Swapping side chains on a minibinder against Endonuclease V

A glutamate stood out at this site on bacterial Endonuclease V, an acidic side chain on a helix otherwise rich in leucine. The binder was a helical protein of 91 residues. All structures and binding effects below were predicted by computer, and none was measured in a lab.

Target: MVCLDVDYRQDHSCTGWVLFQDWMAAAADREGQVSLSGVAPYQPGAFYLRELPPLLHALESLPVVPTGIVIDGFCWLAPERPGLGVHLWEALGRRGWVIGVAKTPFQGHPGLPVVRGNTTKPLWVTACGVEAQWAAERVQSMHGPYRLPTLLKRVDQLARS

Starting binder: MEVRELLKELVRAIKEGKDDEEIFRKIEEIFEVLRREGNLSEEEVDYLKEVFKRFYPLLKEVSSMPPEEMFLLLIRLIRYNIKRFKRESRQ

Here is the predicted structure of the unmutated complex.
């Protein structure tokens, strides 16, 4: 399984990746980052176009092919409205699964709420290729005493470094 | 025929709004060249055609993407899915 997170710079993107096998792991099995030259222009109504190339580049660069992918964002933006996660899953031939973990709600509040740590502000979990309830339970179980699981914080730090 | 040139032609056909039949025919041509030149097995060809068929509606909706970026996206799609197929077939 892998966590991915993309950070955009003026002339390139940097994607962090964290491999893990145990949902409750306190540290990555393996981790790293990769850069991709060029940043796609922002396209209104198609913002996922900007993130899909860096994610595919990072997946190609991994030492293994992951069984599942955790991203920052949404699989579904609404019932039957694909988000970044569904588009990624389709690009992978609908094999394996994608879980989207969003820190900020989207209009209509898609996904299942996951409340962690000392806050009532939930993470929003969507999924494709697995049941949303299963995905929410896995994210709930992830290591760490804070709202954001340890491995998701780590992948964000790798993308920004 | 060079696969990279055929991929450029596919990108052009998508951006020109060619119908699904013409797009799928171009996809078939690309993967037949890959099979013929020894780059892909019959099973890998069938797998990638399936992936492209499922992914094509996204490309059609976002034809405003610059041609260079669409081309690179297709290259990455091919590379990753070949790696994934080979992993799954080793069992």
């Amino acid at each position: 399984m892998v966590c991915l997170d993309v950070d955009y710079r003026q002339d390139h993107s940097c994607t962090g990746w964290v491999l893990f096998q145990d949902w409750m792991a306190a540290a990555a099995d393996r981790e790293g980052q990769v850069s991709l030259s060029g940043v796609a222009p922002y396209q209104p109504g198609a913002f996922y176009l900007r993130e899909l190339p860096p994610l595919l580049h990072a997946l190609e660069s991994l030492p293994v092919v992951p069984t599942g992918i955790v991203i920052d964002g949404f699989c579904w933006l609404a019932p039957e409205r694909p988000g970044l996660g569904v588009h990624l899953w389709e690009a992978l031939g609908r094999r394996g699964w994608v879980i989207g973990v969003a820190k900020t709600p989207f209009q209509g509040h898609p996904g299942l709420p996951v409340v962690r740590g000392n806050t009532t502000k939930p993470l929003w979990v969507t999924a494709c290729g697995v049941e949303a309830q299963w995905a929410a339970e896995r994210v709930q179980s992830m290591h760490g005493p804070y709202r954001l699981p340890t491995l998701l914080k780590r992948v964000d730090q790798l993308a920004r470094s | 025929m060079e696969v990279r040139e055929l991929l450029k032609e596919l990108v052009r056909a998508i951006k020109e709004g060619k119908d699904d039949e013409e797009i799928f025919r171009k996809i078939e041509e690309i993967f037949e060249v890959l099979r013929r030149e020894g780059n892909l097995s019959e099973e890998e060809v069938d797998y990638l055609k399936e992936v492209f068929k499922r992914f094509y509606p996204l490309l059609k909706e976002v034809s405003s993407m610059p041609p260079e970026e669409m081309f690179l996206l297709l290259i990455r799609l091919i590379r990753y899915n070949i790696k994934r197929f080979k992993r799954e077939s080793r069992q």

That glutamate was target E60, and it began in a salt bridge with binder R79. The binder met the site through its third and fourth helices and the loop between them. Every swap below was in the binder, and each candidate was built from and compared with the best design so far, the incumbent.

1. L77G gave a predicted loss, so the starting design stayed. Binder L77, on the fourth helix, had rested against target A91, and with glycine the complex could not be modelled reliably. Glycine offers no side chain to bury and tends to loosen helices, and either could have mattered.

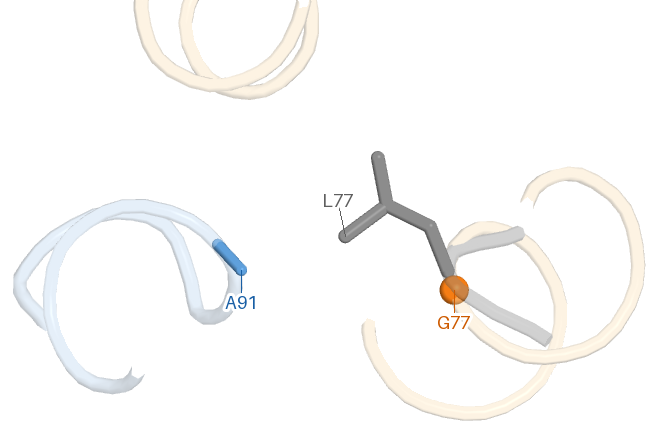
L77G near target A91, with the old side chain gray, the new one orange and target residues blue. Here and below, any dashes link polar atoms that lie close in one sampled model; the description keeps to bonds found in a majority of the models.

2. With V51T, predicted affinity was higher, and this candidate became the incumbent. On the third helix, valine had leaned on target G93, whereas threonine hydrogen-bonded to target R95. Binder R54 also moved from target R94 toward G93 and R95. Threonine is roughly valine's shape but carries a hydroxyl, which probably suited this polar, arginine-bearing loop.

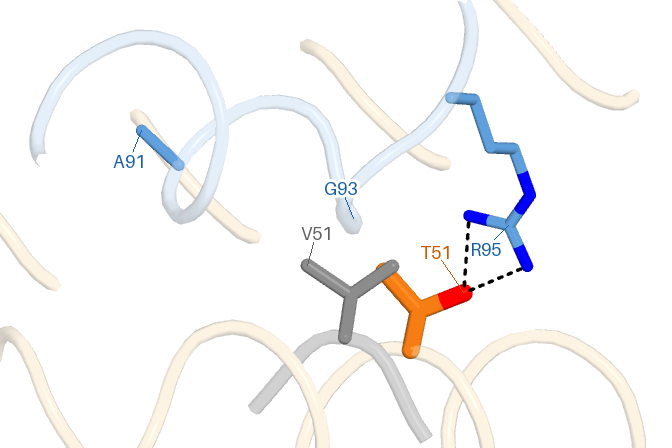
V51T with target A91, G93 and R95.

3. The predicted effect of L72Y was negative, and it was dropped. This fourth-helix leucine had no consistent contact with the target, and the tyrosine version had no trustworthy binding pose. The contacts therefore offered no explanation.

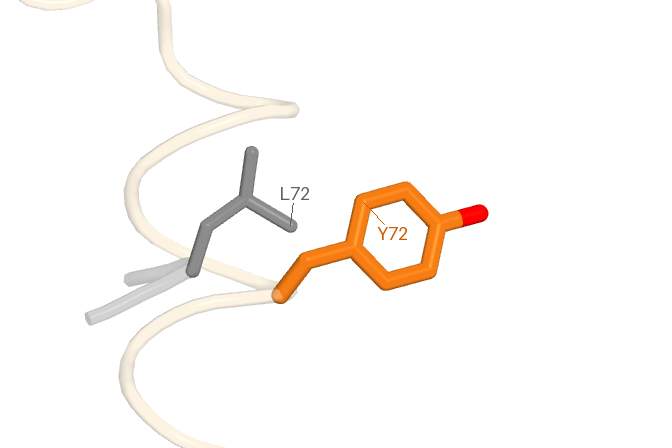
L72Y, with no target residue close enough to draw.

4. L58Q lowered predicted affinity, leaving the incumbent in place. From the third helix, leucine had nestled against target L52, H87 and A91. No dependable pose emerged with glutamine. A likely reason was that a polar amide pays to shed its water, and this largely nonpolar patch offered little in return.

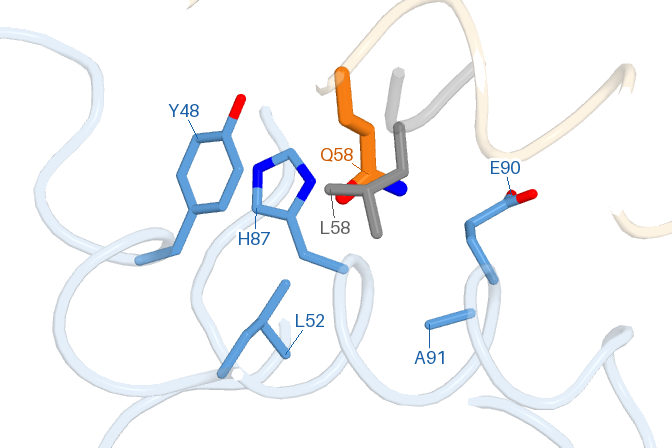
L58Q with target Y48, L52, H87, E90 and A91.

5. E61K+Y80F+R87A was a predicted loss and was set aside. Binder E61 had hydrogen-bonded to target Y48 and touched H87. On the fourth helix, Y80 had lain against target L59, E60 and L92, while R87 had hydrogen-bonded to the backbone of target P63 and V64. The swaps reversed a charge and removed a hydroxyl and a long basic side chain. The new pose was uncertain, and no one swap could be blamed.

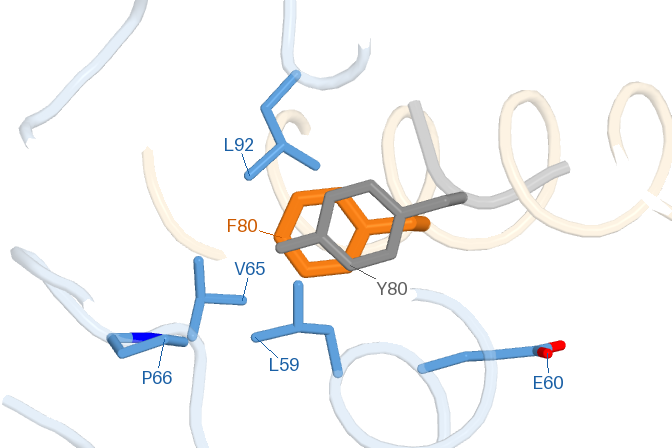
Y80F with target L59, E60, V65, P66 and L92.

6. L58Q+L73R+R84Q produced a large predicted loss and was discarded. Besides binder L58 and its patch, it altered L73, which had grazed target L56, and R84, which had lain along target V65 and R95 and hydrogen-bonded to the L92 backbone. The complex could not be placed with confidence. Since L58Q alone had cost less, the fourth-helix swaps probably added harm, perhaps by bringing a charge near a leucine or shortening the reach of position 84.

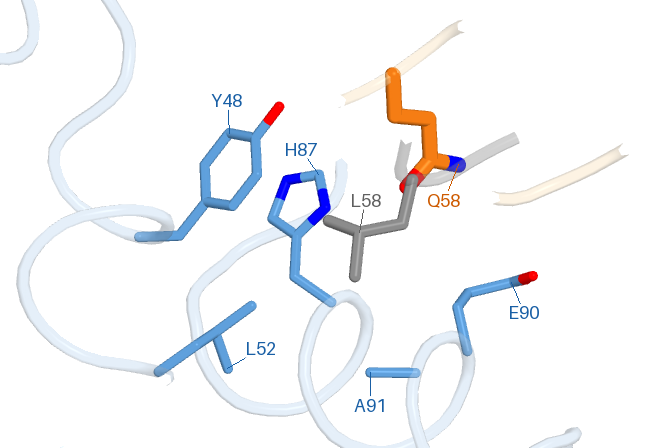
L58Q with target Y48, L52, H87, E90 and A91.

7. For P57H, predicted affinity was lower, and the proline stayed. It sat in the third helix and only brushed target E90. The histidine version had no reliable pose, and so faint a contact did not explain the loss. Proline may have been shaping the helix.

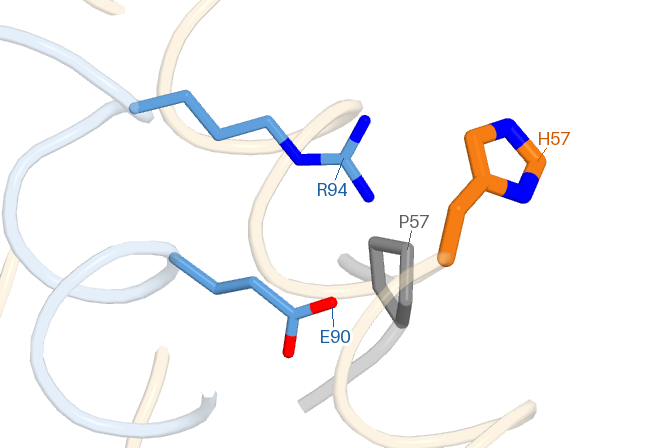
P57H laid onto the earlier design's pose, with target E90 and R94.

8. Y47D+R76H+K83F brought a large predicted gain and took over as incumbent. On the third helix, tyrosine had touched and hydrogen-bonded to target R95, and aspartate made a salt bridge with it instead. On the fourth, R76 had touched only target L36, whereas H76 fitted against L36, P53, L56 and H57 and hydrogen-bonded to E60. K83 had hydrogen-bonded to the target E60 backbone, and F83 lay against E60 and V65.

The binder also shifted: its T51 left target R95 for A91, and its R54 gained a salt bridge to target E90. Charge pairing and rings covering nonpolar surface were plausible contributors, but their shares could not be separated.

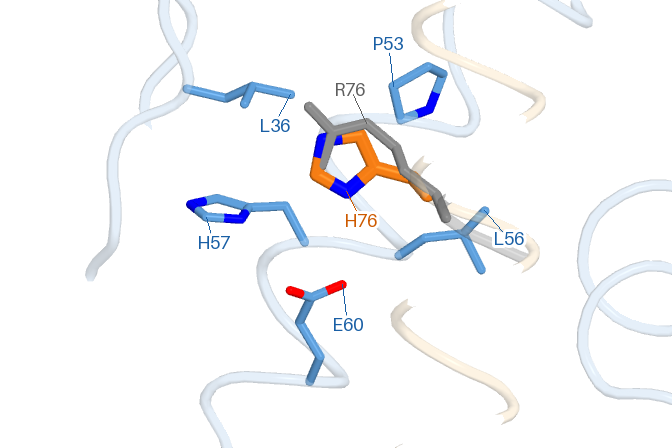
R76H with target L36, P53, L56, H57 and E60.

9. R35K+S64E+L72Y had a negative predicted effect and was not kept. Binder position 35, on the second helix, made no lasting target contact with either side chain. In the loop, E64 lay against target F47, which serine had only skimmed. Binder L72 by now touched target P53, and tyrosine added L36, G38 and a hydrogen bond to the S37 backbone. These extra contacts did not account for a loss.

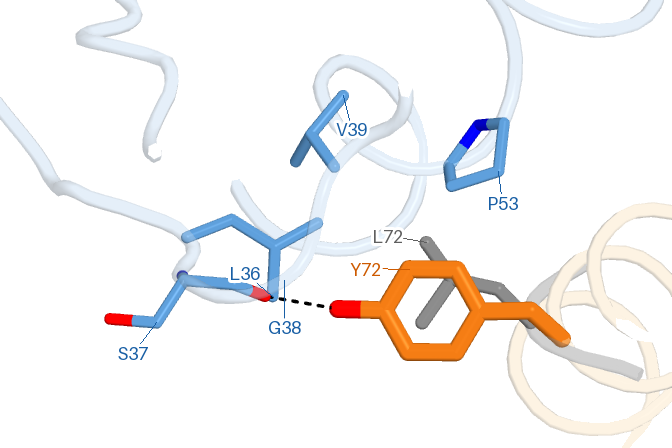
L72Y with target L36, S37, G38, V39 and P53.

10. L59Q came out as a predicted loss, so the incumbent held. This third-helix leucine had lightly touched target L49, and glutamine kept no regular contact. Binder F55 and L58 also came off L49, and binder E69 lost its salt bridge to target R50. The leucine may have supported a nonpolar cluster that positioned its neighbors.

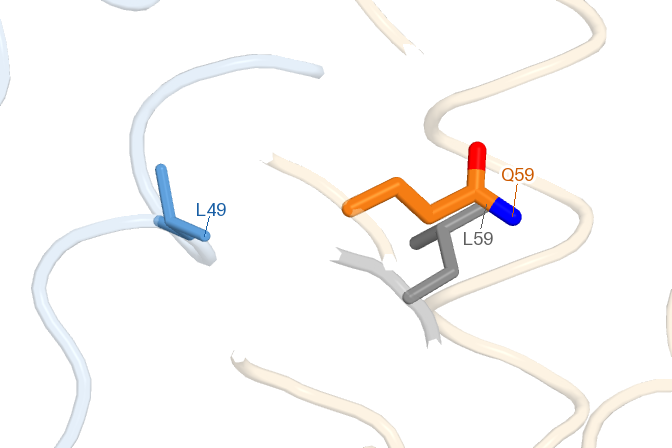
L59Q with target L49.

11. S64E left predicted affinity about the same and was not adopted. Serine had skimmed target F47, and glutamate made no persistent contact. This loop position seemed tolerant, which pointed to the other swaps as the cause of candidate 9's loss.

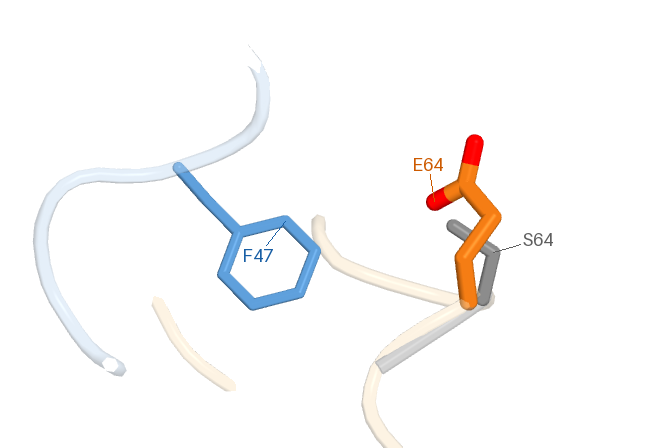
S64E with target F47.

12. With M65L+H76E+N81H+F83K, predicted affinity fell, and the incumbent remained. In the binder's loop, position 65 moved from target L49 to F47. H81 kept asparagine's hydrogen bond to the target A91 backbone and added contact with L92. E76 kept histidine's packing partners and hydrogen-bonded to target H57, but put a negative charge beside E60. K83 still touched target E60 but lost V65. Repulsion and reduced nonpolar cover were reasonable suspects, though neither was isolated.

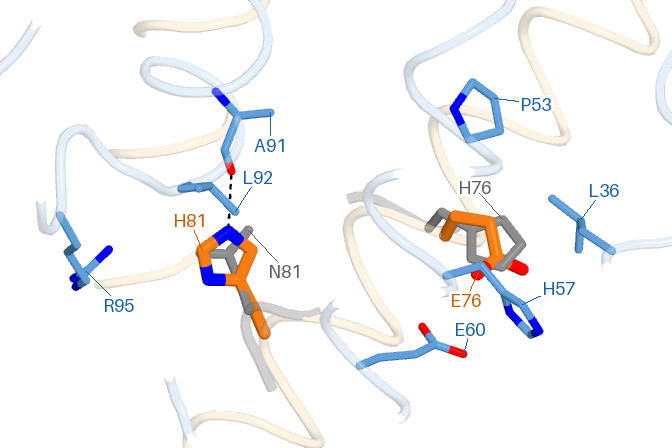
H76E and N81H with target L36, P53, H57, E60, A91, L92 and R95.

13. S64D+H76E+L77V+F83K led to a large predicted loss and was rejected. Binder D64 grazed target P44 instead of F47. E76 again sat near the like charge of target E60, this time losing L36, and K83 regained its hydrogen bond to the E60 backbone but gave up V65. Leucine 77 had pressed on target L56 and A91, which the shorter valine hardly reached. Together with L77G, this suggested that position 77 needed leucine's reach or its liking for helices.

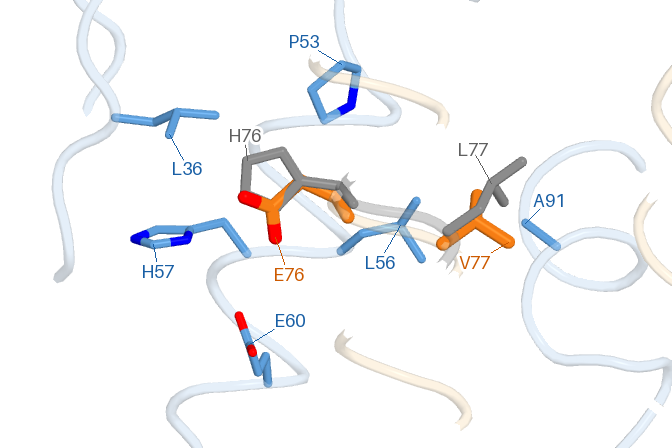
H76E and L77V with target L36, P53, L56, H57, E60 and A91.

14. The predicted effect of G38H+F55M+L58A+S64E was positive, making it the new incumbent. Binder position 38, on the second helix, stayed clear of the target, and E64 skimmed target F47 as serine had. Phenylalanine 55 had touched target L49, L52, E90 and A91, and methionine kept only E90 and A91. A58 made just glancing contact with target L49 and H87, where leucine had sat firmly. Binder R54 settled against target E90, while binder E88 lost its salt bridge to R95.

The contacts did not clearly explain the gain. Less bulk may have let the third helix seat better. Alanine's acceptability here also suggested that L58Q had suffered from polarity rather than from losing leucine.

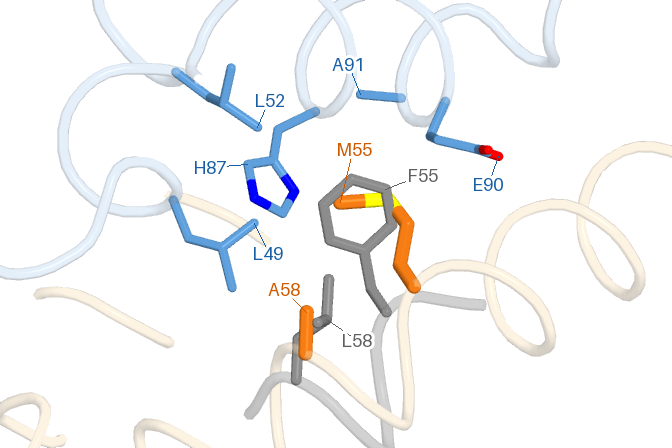
F55M and L58A with target L49, L52, H87, E90 and A91.

15. L72Y on this incumbent gave a predicted loss and was not carried forward. Leucine had touched target P53, and tyrosine again added L36, G38 and a hydrogen bond to the S37 backbone. Every candidate with Y72 had lost, so the ring may have carried a cost, such as strain, that contacts did not reveal.

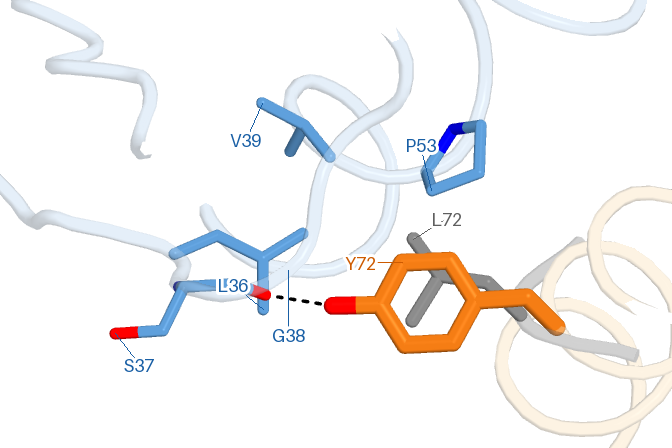
L72Y with target L36, S37, G38, V39 and P53.

The best design overall was candidate 14, carrying G38H+Y47D+V51T+F55M+L58A+S64E+R76H+K83F. Its interface was confidently modelled, and its predicted affinity was far higher than that of the start.

Final binder: MEVRELLKELVRAIKEGKDDEEIFRKIEEIFEVLRREHNLSEEEVDDLKETFKRMYPALKEVSEMPPEEMFLLLIHLIRYNIFRFKRESRQ

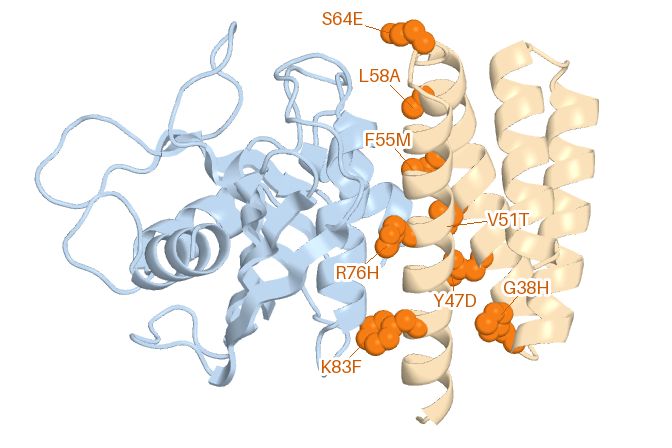
The final complex, target pale blue and binder pale orange, with side chains that differ from the start as orange spheres.

The predictions favored a fourth helix that covered the target's leucine-rich surface with nonpolar side chains and rings: binder L72, L73 and H76 around target P53, L77 on target A91, Y80 on target L56, L59 and L92, and F83 on target E60 and V65. Binder L59 and M65 covered target L49. At the rim, they favored complementary charges, with binder D47 facing target R95, R54 facing E90 and E69 facing R50, while binder N81 and R87 hydrogen-bonded to target backbone. On the third helix, threonine suited position 51, and the smaller M55 and A58 worked as part of a group of swaps.

The predictions disfavored glutamine at binder positions 58 and 59, tyrosine at 72, histidine at 57 and glycine at 77. Valine at 77, and an acid at 76 beside target E60 together with lysine at 83, also looked worth avoiding, although these appeared only in combinations.